# Mutations in an antibody Fv designed against Immunity protein 51

Target, Immunity protein 51: MDYKNINKRIAPFTLLVFDEDPQKVRGSLIYYPDGEYRQEVFDTREDEGVEGNGYDWASLALVFLEEKMPELSDAIDFDPEGSMFCAYSSNVDALARFALGLKEFCDDIDTMKDLFSRAELD

Starting Fv: VH: QVQLQQSGPRLVRPSQTLSLTCAISGDSITSSNARWSWIRQSPSRGLEWLGRTYYSRKWWNDYAVSVKSRITVNPDTSRNQFTLQLNSVTPEDTALYYCAREQRIIFFHYLDYWGQGTLVTVSS VL: QSALTQPASVSGSPGQSITISCTGTSSDVGRIFAVSWYQQHPDKAPKVLLYDISDRASGVSSRFSGSKSGNTASLTISGLQAEDQADYHCSSKVIREGVVFGGGTKLTVL

Predicted starting complex, target first:
Amino acid sequence: MDYKNINKRIAPFTLLVFDEDPQKVRGSLIYYPDGEYRQEVFDTREDEGVEGNGYDWASLALVFLEEKMPELSDAIDFDPEGSMFCAYSSNVDALARFALGLKEFCDDIDTMKDLFSRAELD
Amino acid sequence: QVQLQQSGPRLVRPSQTLSLTCAISGDSITSSNARWSWIRQSPSRGLEWLGRTYYSRKWWNDYAVSVKSRITVNPDTSRNQFTLQLNSVTPEDTALYYCAREQRIIFFHYLDYWGQGTLVTVSS
Amino acid sequence: QSALTQPASVSGSPGQSITISCTGTSSDVGRIFAVSWYQQHPDKAPKVLLYDISDRASGVSSRFSGSKSGNTASLTISGLQAEDQADYHCSSKVIREGVVFGGGTKLTVL
């Protein structure tokens, strides 16, 4: 799979691949929220303390994984911070498929709002 | 060489605020991959991560769910130190308290430098 | 109860190899978790031995090695020495809980 080409297609997300040790090949999908990209989705739950930080993006990504790409649930895990959304996997091809799916999902704001309404918040 | 030096009272009465300070030498509190954490240790619960503060374009905090309603971790950039405040303490907050530097590089997490520890007793 | 389970104690004789396990539950620990290991002598702060499963911290002897199989990480100490007698803790990030430690393992060198 051509990860440079994938990275061009998934902006503002970034797919990182760690393959220097062939026994520890892993990937991470990251995004640093800027308060602008799709912020209107998170603003729908502002009264619950949602600010669109890395934890909020992970909550959204989790409900997306469970509802739209459940076949990847055993391969994808999340490790967010306030400053950063982070997903990771030892199956880099699965993570790349997840990244493409998540980006396409984020191109449909109405679907994003619908799924986020069901997200479990931290 | 990074060193973390703790200070603060060792005896706190129930319902009061536990307050500790961690001074950093050999690194900057705004270092990009560093998180500045508090951990406590007791015989009944072992090591328990409490929370952290860190700088990434602005100051952030993350807190353990068990203490989130009572905890504050604050940086002090002018003194290159950070503090723990734990409000409304009970005897169950009696523990050995550590500060530590938490390294994070993407999903790698580890605590590479620890303070010397402060045994805090909560008793009337 | 911790999301990371360790045996309460292990023992070995000088020169032997011993292994300490750290097992995560499938519901609380990611399928790829970056476990770190800490050594703690009595009345001392913990000291990091390994991070990212198997990478040794600076100055740590090659007698300490780490591995992972499924949801179980292992710390192996070869050529056991008296000064290895200590408590050993594993740690990992657990989603929605932050940083989590195992219950600790007391190693006795007989």

All structures and binding outcomes described here were computed, and none was measured.

## CDR-H1, CDR-H2 and CDR-L2

The first variant combined H:W60->H and L:D55->Y (H: and L: mark the binder's heavy and light chains, target residues have no prefix, and each chain is numbered sequentially). H:W60 had rested against target N53, G82 and S83, and L:D55 had formed a salt bridge with K24. In silico, affinity declined relative to the starting design. The histidine reached only S83, and the tyrosine merely grazed K24 and R26. The smaller ring, the lost charge pair or both may have been responsible.

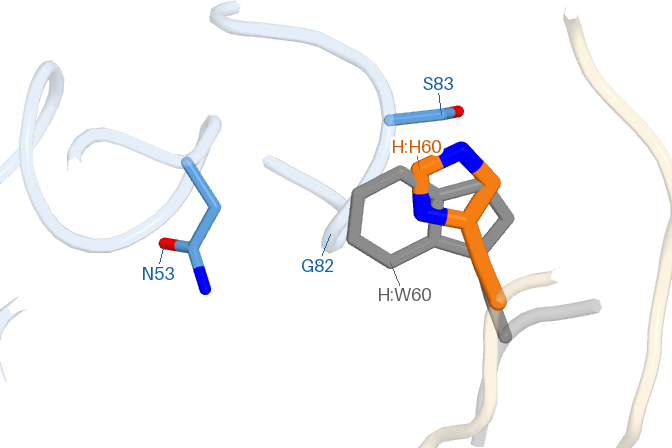
H:W60->H beside target N53, G82 and S83, with the old side chain gray, the new one orange and target residues blue. In every panel, a dashed line is a polar contact in that particular model; the discussion ignores those that don't recur across predictions.

H:Y54->F removed the hydroxyl from a CDR-H2 tyrosine that lay against E81 and hydrogen-bonded to the G82 backbone. The predicted effect on binding was neutral, and the starting design remained the current lead. Phenylalanine kept the E81 packing without the hydrogen bond, suggesting that the bond contributed little.

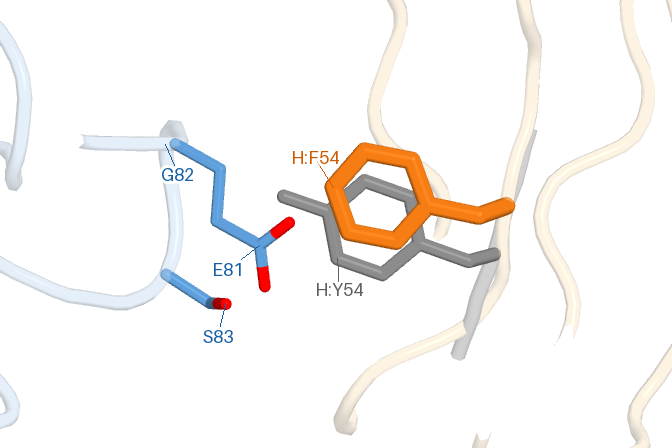
H:Y54->F with target E81, G82 and S83.

The next variant changed the same tyrosine, H:Y54->M, together with H:R35->T in CDR-H1, where arginine had formed a salt bridge with E81. The modelled interaction was weaker than that of the current lead. Threonine made no stable contact, methionine only brushed E81 and S83, and H:R104 lost its bonds to D79. A looser hold on this acidic loop was the likely cause, although the two mutations were not separated.

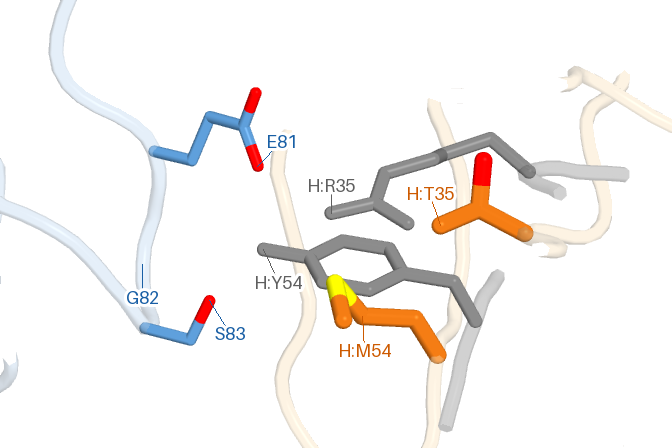
H:Y54->M and H:R35->T with target E81, G82 and S83.

L:D55->E lengthened the CDR-L2 acid that paired with K24. Prediction placed this variant above the current lead, and the mutation was carried forward. Glutamate retained the salt bridge. Elsewhere, H:R52 traded its E81 salt bridge for a hydrogen bond to target Y55, H:R57 met Y32, and L:R96 met E120. The extra reach may have preserved the K24 pairing while letting the Fv settle differently.

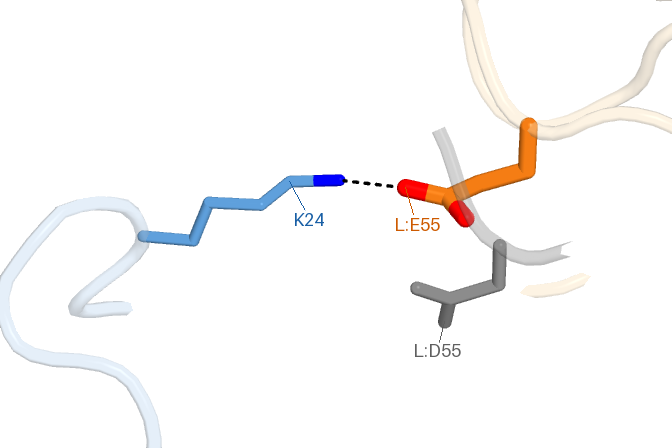
L:D55->E with target K24.

## CDR-L1 and CDR-L3

L:I32->Y altered a CDR-L1 residue that had initially touched R26, Y88 and S89 but had no persistent contact in the current lead. Computed affinity declined. Tyrosine hydrogen-bonded to R26 and packed against R26 and Y88, but the heavy-chain hydrogen bonds rearranged and L:I95 lost F78. Accommodating the larger ring may have disturbed the fit elsewhere.

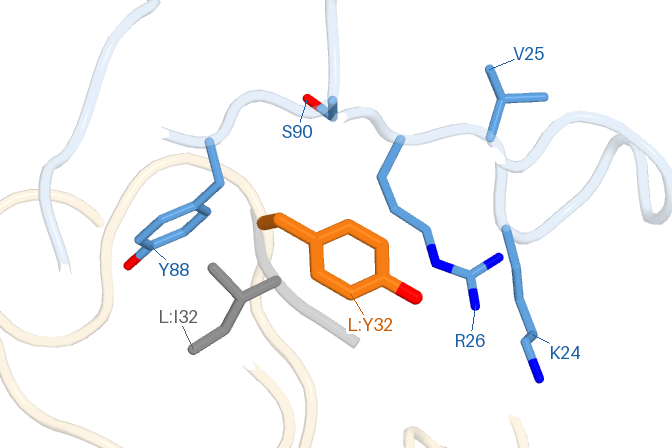
L:I32->Y, with the old binder superposed on the new pose, beside target K24, V25, R26, Y88 and S90.

L:V94->T and L:R96->Y were introduced together in CDR-L3. The valine had no stable contact, whereas the arginine lay against E120 and D122, holding E120 through a salt bridge and a backbone hydrogen bond. The predicted binding verdict was favorable, and both mutations entered the current lead. Tyrosine packed against D122, threonine stayed off the target, and L:R31 regained packing with D74. The E120 salt bridge thus appeared dispensable, but the contacts did not clearly explain the gain.

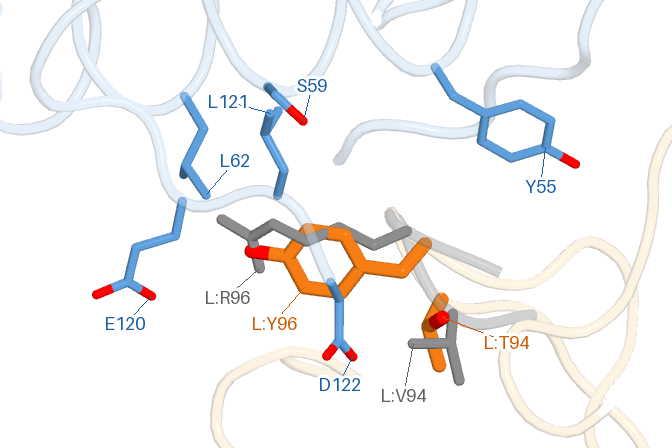
L:R96->Y and L:V94->T with target Y55, S59, L62, E120, L121 and D122.

## CDR-H3 and the surrounding loops

H:I106->Y was paired with L:R31->K. The CDR-H3 isoleucine had touched F18, while the CDR-L1 arginine had packed against D74 and D77, bonding to the D74 backbone and forming a salt bridge with D77. With both mutations, the modelled interaction roughly matched that of the current lead, and neither was kept. Tyrosine covered L16 and F18, and lysine retained the salt bridge while bonding to the S73 and I76 backbones. Each replacement plausibly filled its predecessor's role.

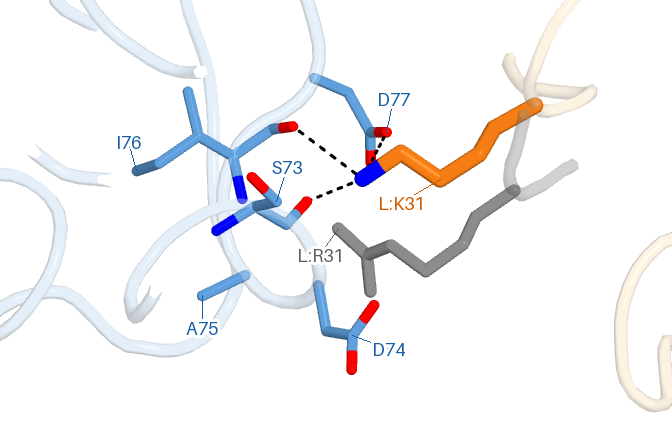
L:R31->K with target S73, D74, A75, I76 and D77.

Another variant carried H:R57->Q and H:F107->I. The arginine had contacted target Y32, and the phenylalanine had lain across F18, R26, G27, S28 and Y88 on the target's strands. Predicted binding was about level with the current lead, which was retained. Glutamine lost contact and isoleucine kept only F18 and R26, but H:I106 gained L16 and I30, and H:F108 gained F18. These neighbors may have compensated for the missing ring.

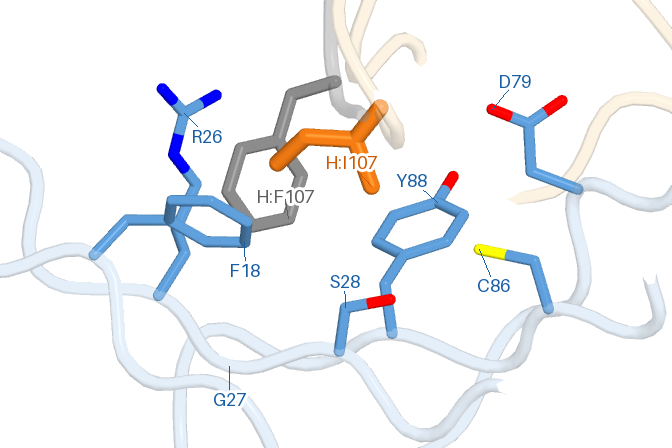
H:F107->I with target F18, R26, G27, S28, D79, C86 and Y88.

H:R104->M was tested with L:I95->M. The arginine had formed salt bridges with D79 and E81 and bonded to the D79 backbone, while the isoleucine had sat against A58, L62 and F78. In silico, affinity fell far below that of the current lead. L:M95 preserved the hydrophobic contacts, but H:M104 scarcely reached E81. Removing the positive charge between two acids was the likelier cause, though it was not tested alone.

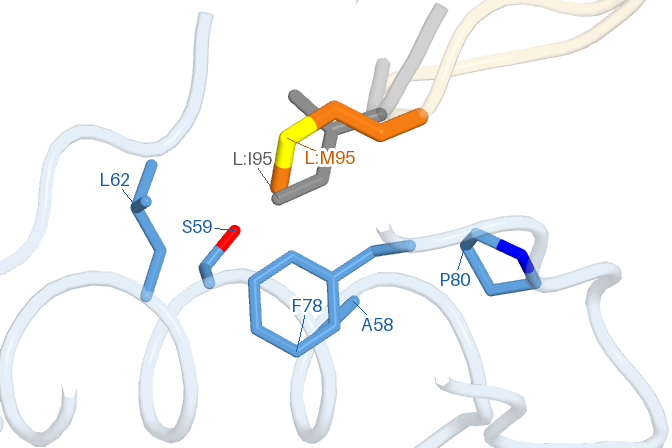
L:I95->M with target A58, S59, L62, F78 and P80.

L:E97->W replaced a CDR-L3 glutamate that only skimmed target Y55. The computed verdict was strongly unfavorable relative to the current lead. Tryptophan packed against Y55, and H:D62 no longer lay near the like-charged E81, so the contacts did not account for the decline. The added bulk or lost charge may have mattered.

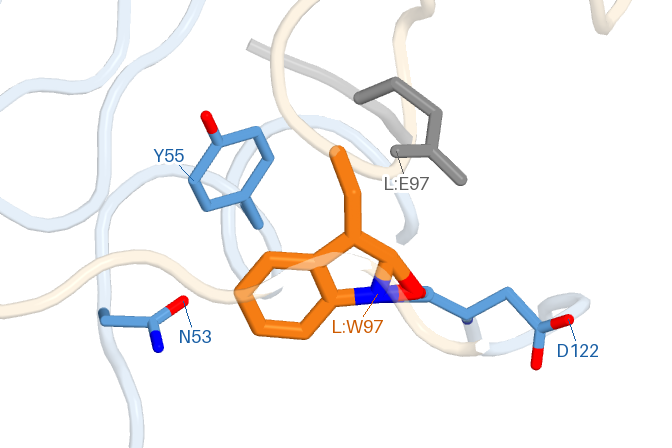
L:E97->W with target N53, Y55 and D122.

H:I106->L changed the branching of the side chain resting on F18. The predicted interaction was about as strong as that of the current lead, and the mutation was not adopted. Leucine also contacted F18, consistent with a site that accepted several hydrophobic shapes.

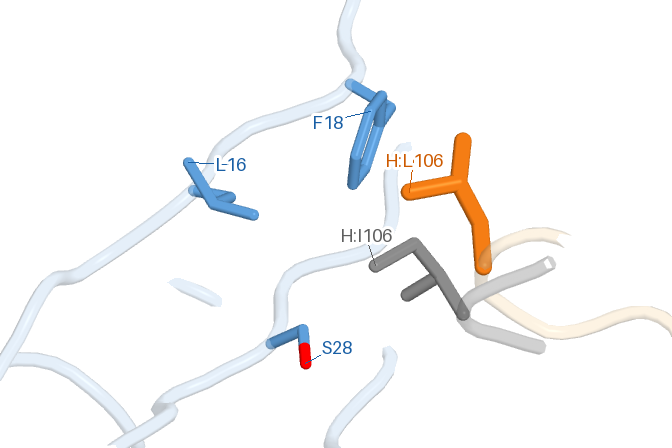
H:I106->L with target L16, F18 and S28.

L:R31->H replaced the arginine that engaged D74 and formed a salt bridge with D77. Prediction put it about level with the current lead, which again stayed unchanged. Histidine packed against both acids and hydrogen-bonded to D77, apparently making up for the lost salt bridge.

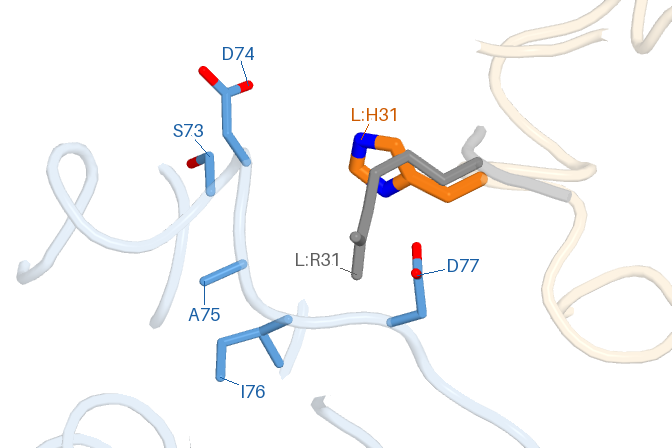
L:R31->H with target S73, D74, A75, I76 and D77.

H:F107->T was combined with L:K93->R. The phenylalanine had spanned F18, R26, G27, S28 and Y88, and the CDR-L3 lysine had met D79 through packing and a salt bridge. Computed affinity improved, and this variant became the current lead. Threonine contacted D79 and Y88, arginine kept the salt bridge, and H:I106 gained L16 and I30. That last shift had also accompanied H:F107->I without a net benefit, so it was probably insufficient alone. A small polar residue near D79, arginine's broader charged group or both may have helped.

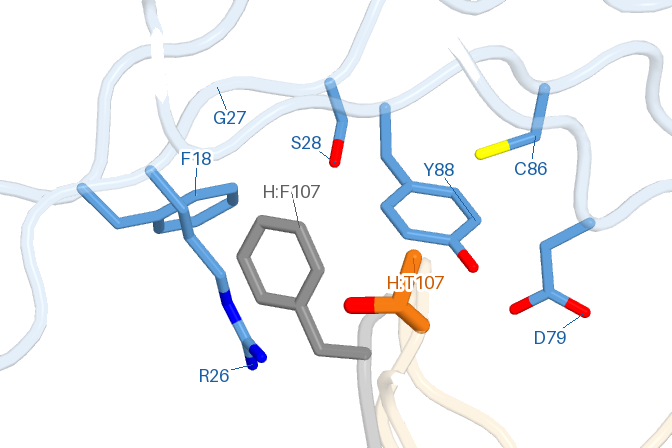
H:F107->T with target F18, R26, G27, S28, D79, C86 and Y88.

L:I32->Y was then tested in this background, where the isoleucine still lacked a stable contact. Predicted binding was far below that of the current lead. Tyrosine only grazed Y88, while packing was lost between H:T107 and D79, L:R31 and D74, and L:Y96 and L121. As before, the ring seemed to unsettle other parts of the interface.

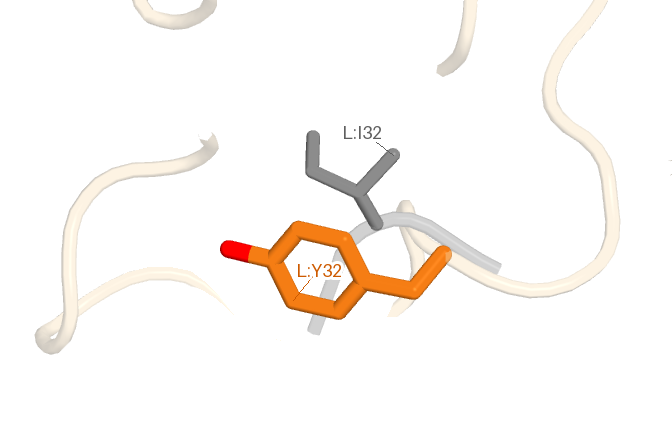
L:I32->Y, with no target residue near enough to be drawn.

## The interface as a whole

The best design carried H:F107->T, L:D55->E, L:K93->R, L:V94->T and L:R96->Y. It was predicted to bind far better than the starting Fv, and its interface was modelled with confidence.

Final Fv: VH: QVQLQQSGPRLVRPSQTLSLTCAISGDSITSSNARWSWIRQSPSRGLEWLGRTYYSRKWWNDYAVSVKSRITVNPDTSRNQFTLQLNSVTPEDTALYYCAREQRIITFHYLDYWGQGTLVTVSS VL: QSALTQPASVSGSPGQSITISCTGTSSDVGRIFAVSWYQQHPDKAPKVLLYDISERASGVSSRFSGSKSGNTASLTISGLQAEDQADYHCSSRTIYEGVVFGGGTKLTVL

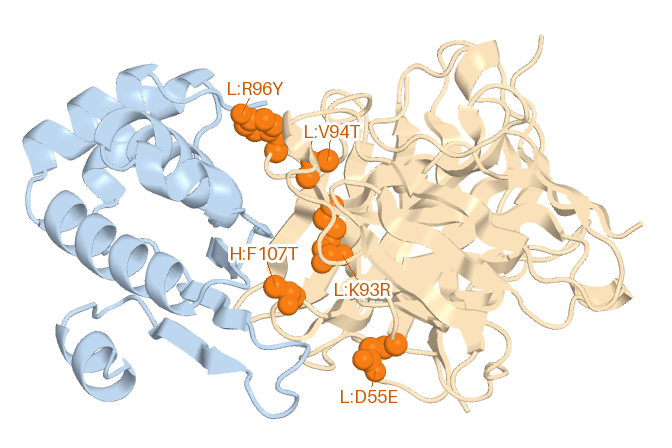
The final complex, with the target pale blue, the binder pale orange and the mutated side chains as orange spheres.

Overall, the predictions favored positive charge around target D79 and E81, supplied by arginines at H:35, H:104 and L:93, with aromatic residues at H:54 and H:60 against the same loop. Opposite K24 they favored an acid at L:55, where glutamate gave the only gain traceable to a single mutation. Hydrophobic side chains suited H:106, against L16, F18 and I30, and L:95, against A58, L62 and F78. Position L:31 accepted arginine, lysine or histidine near D77. Threonine at H:107 and tyrosine at L:96 were each favored as part of a pair.

The predictions argued against tyrosine at L:32 and tryptophan at L:97, even where these added local contacts. They also disfavored variants that removed the charge at H:35, H:104 or L:55, although each of those carried a second mutation.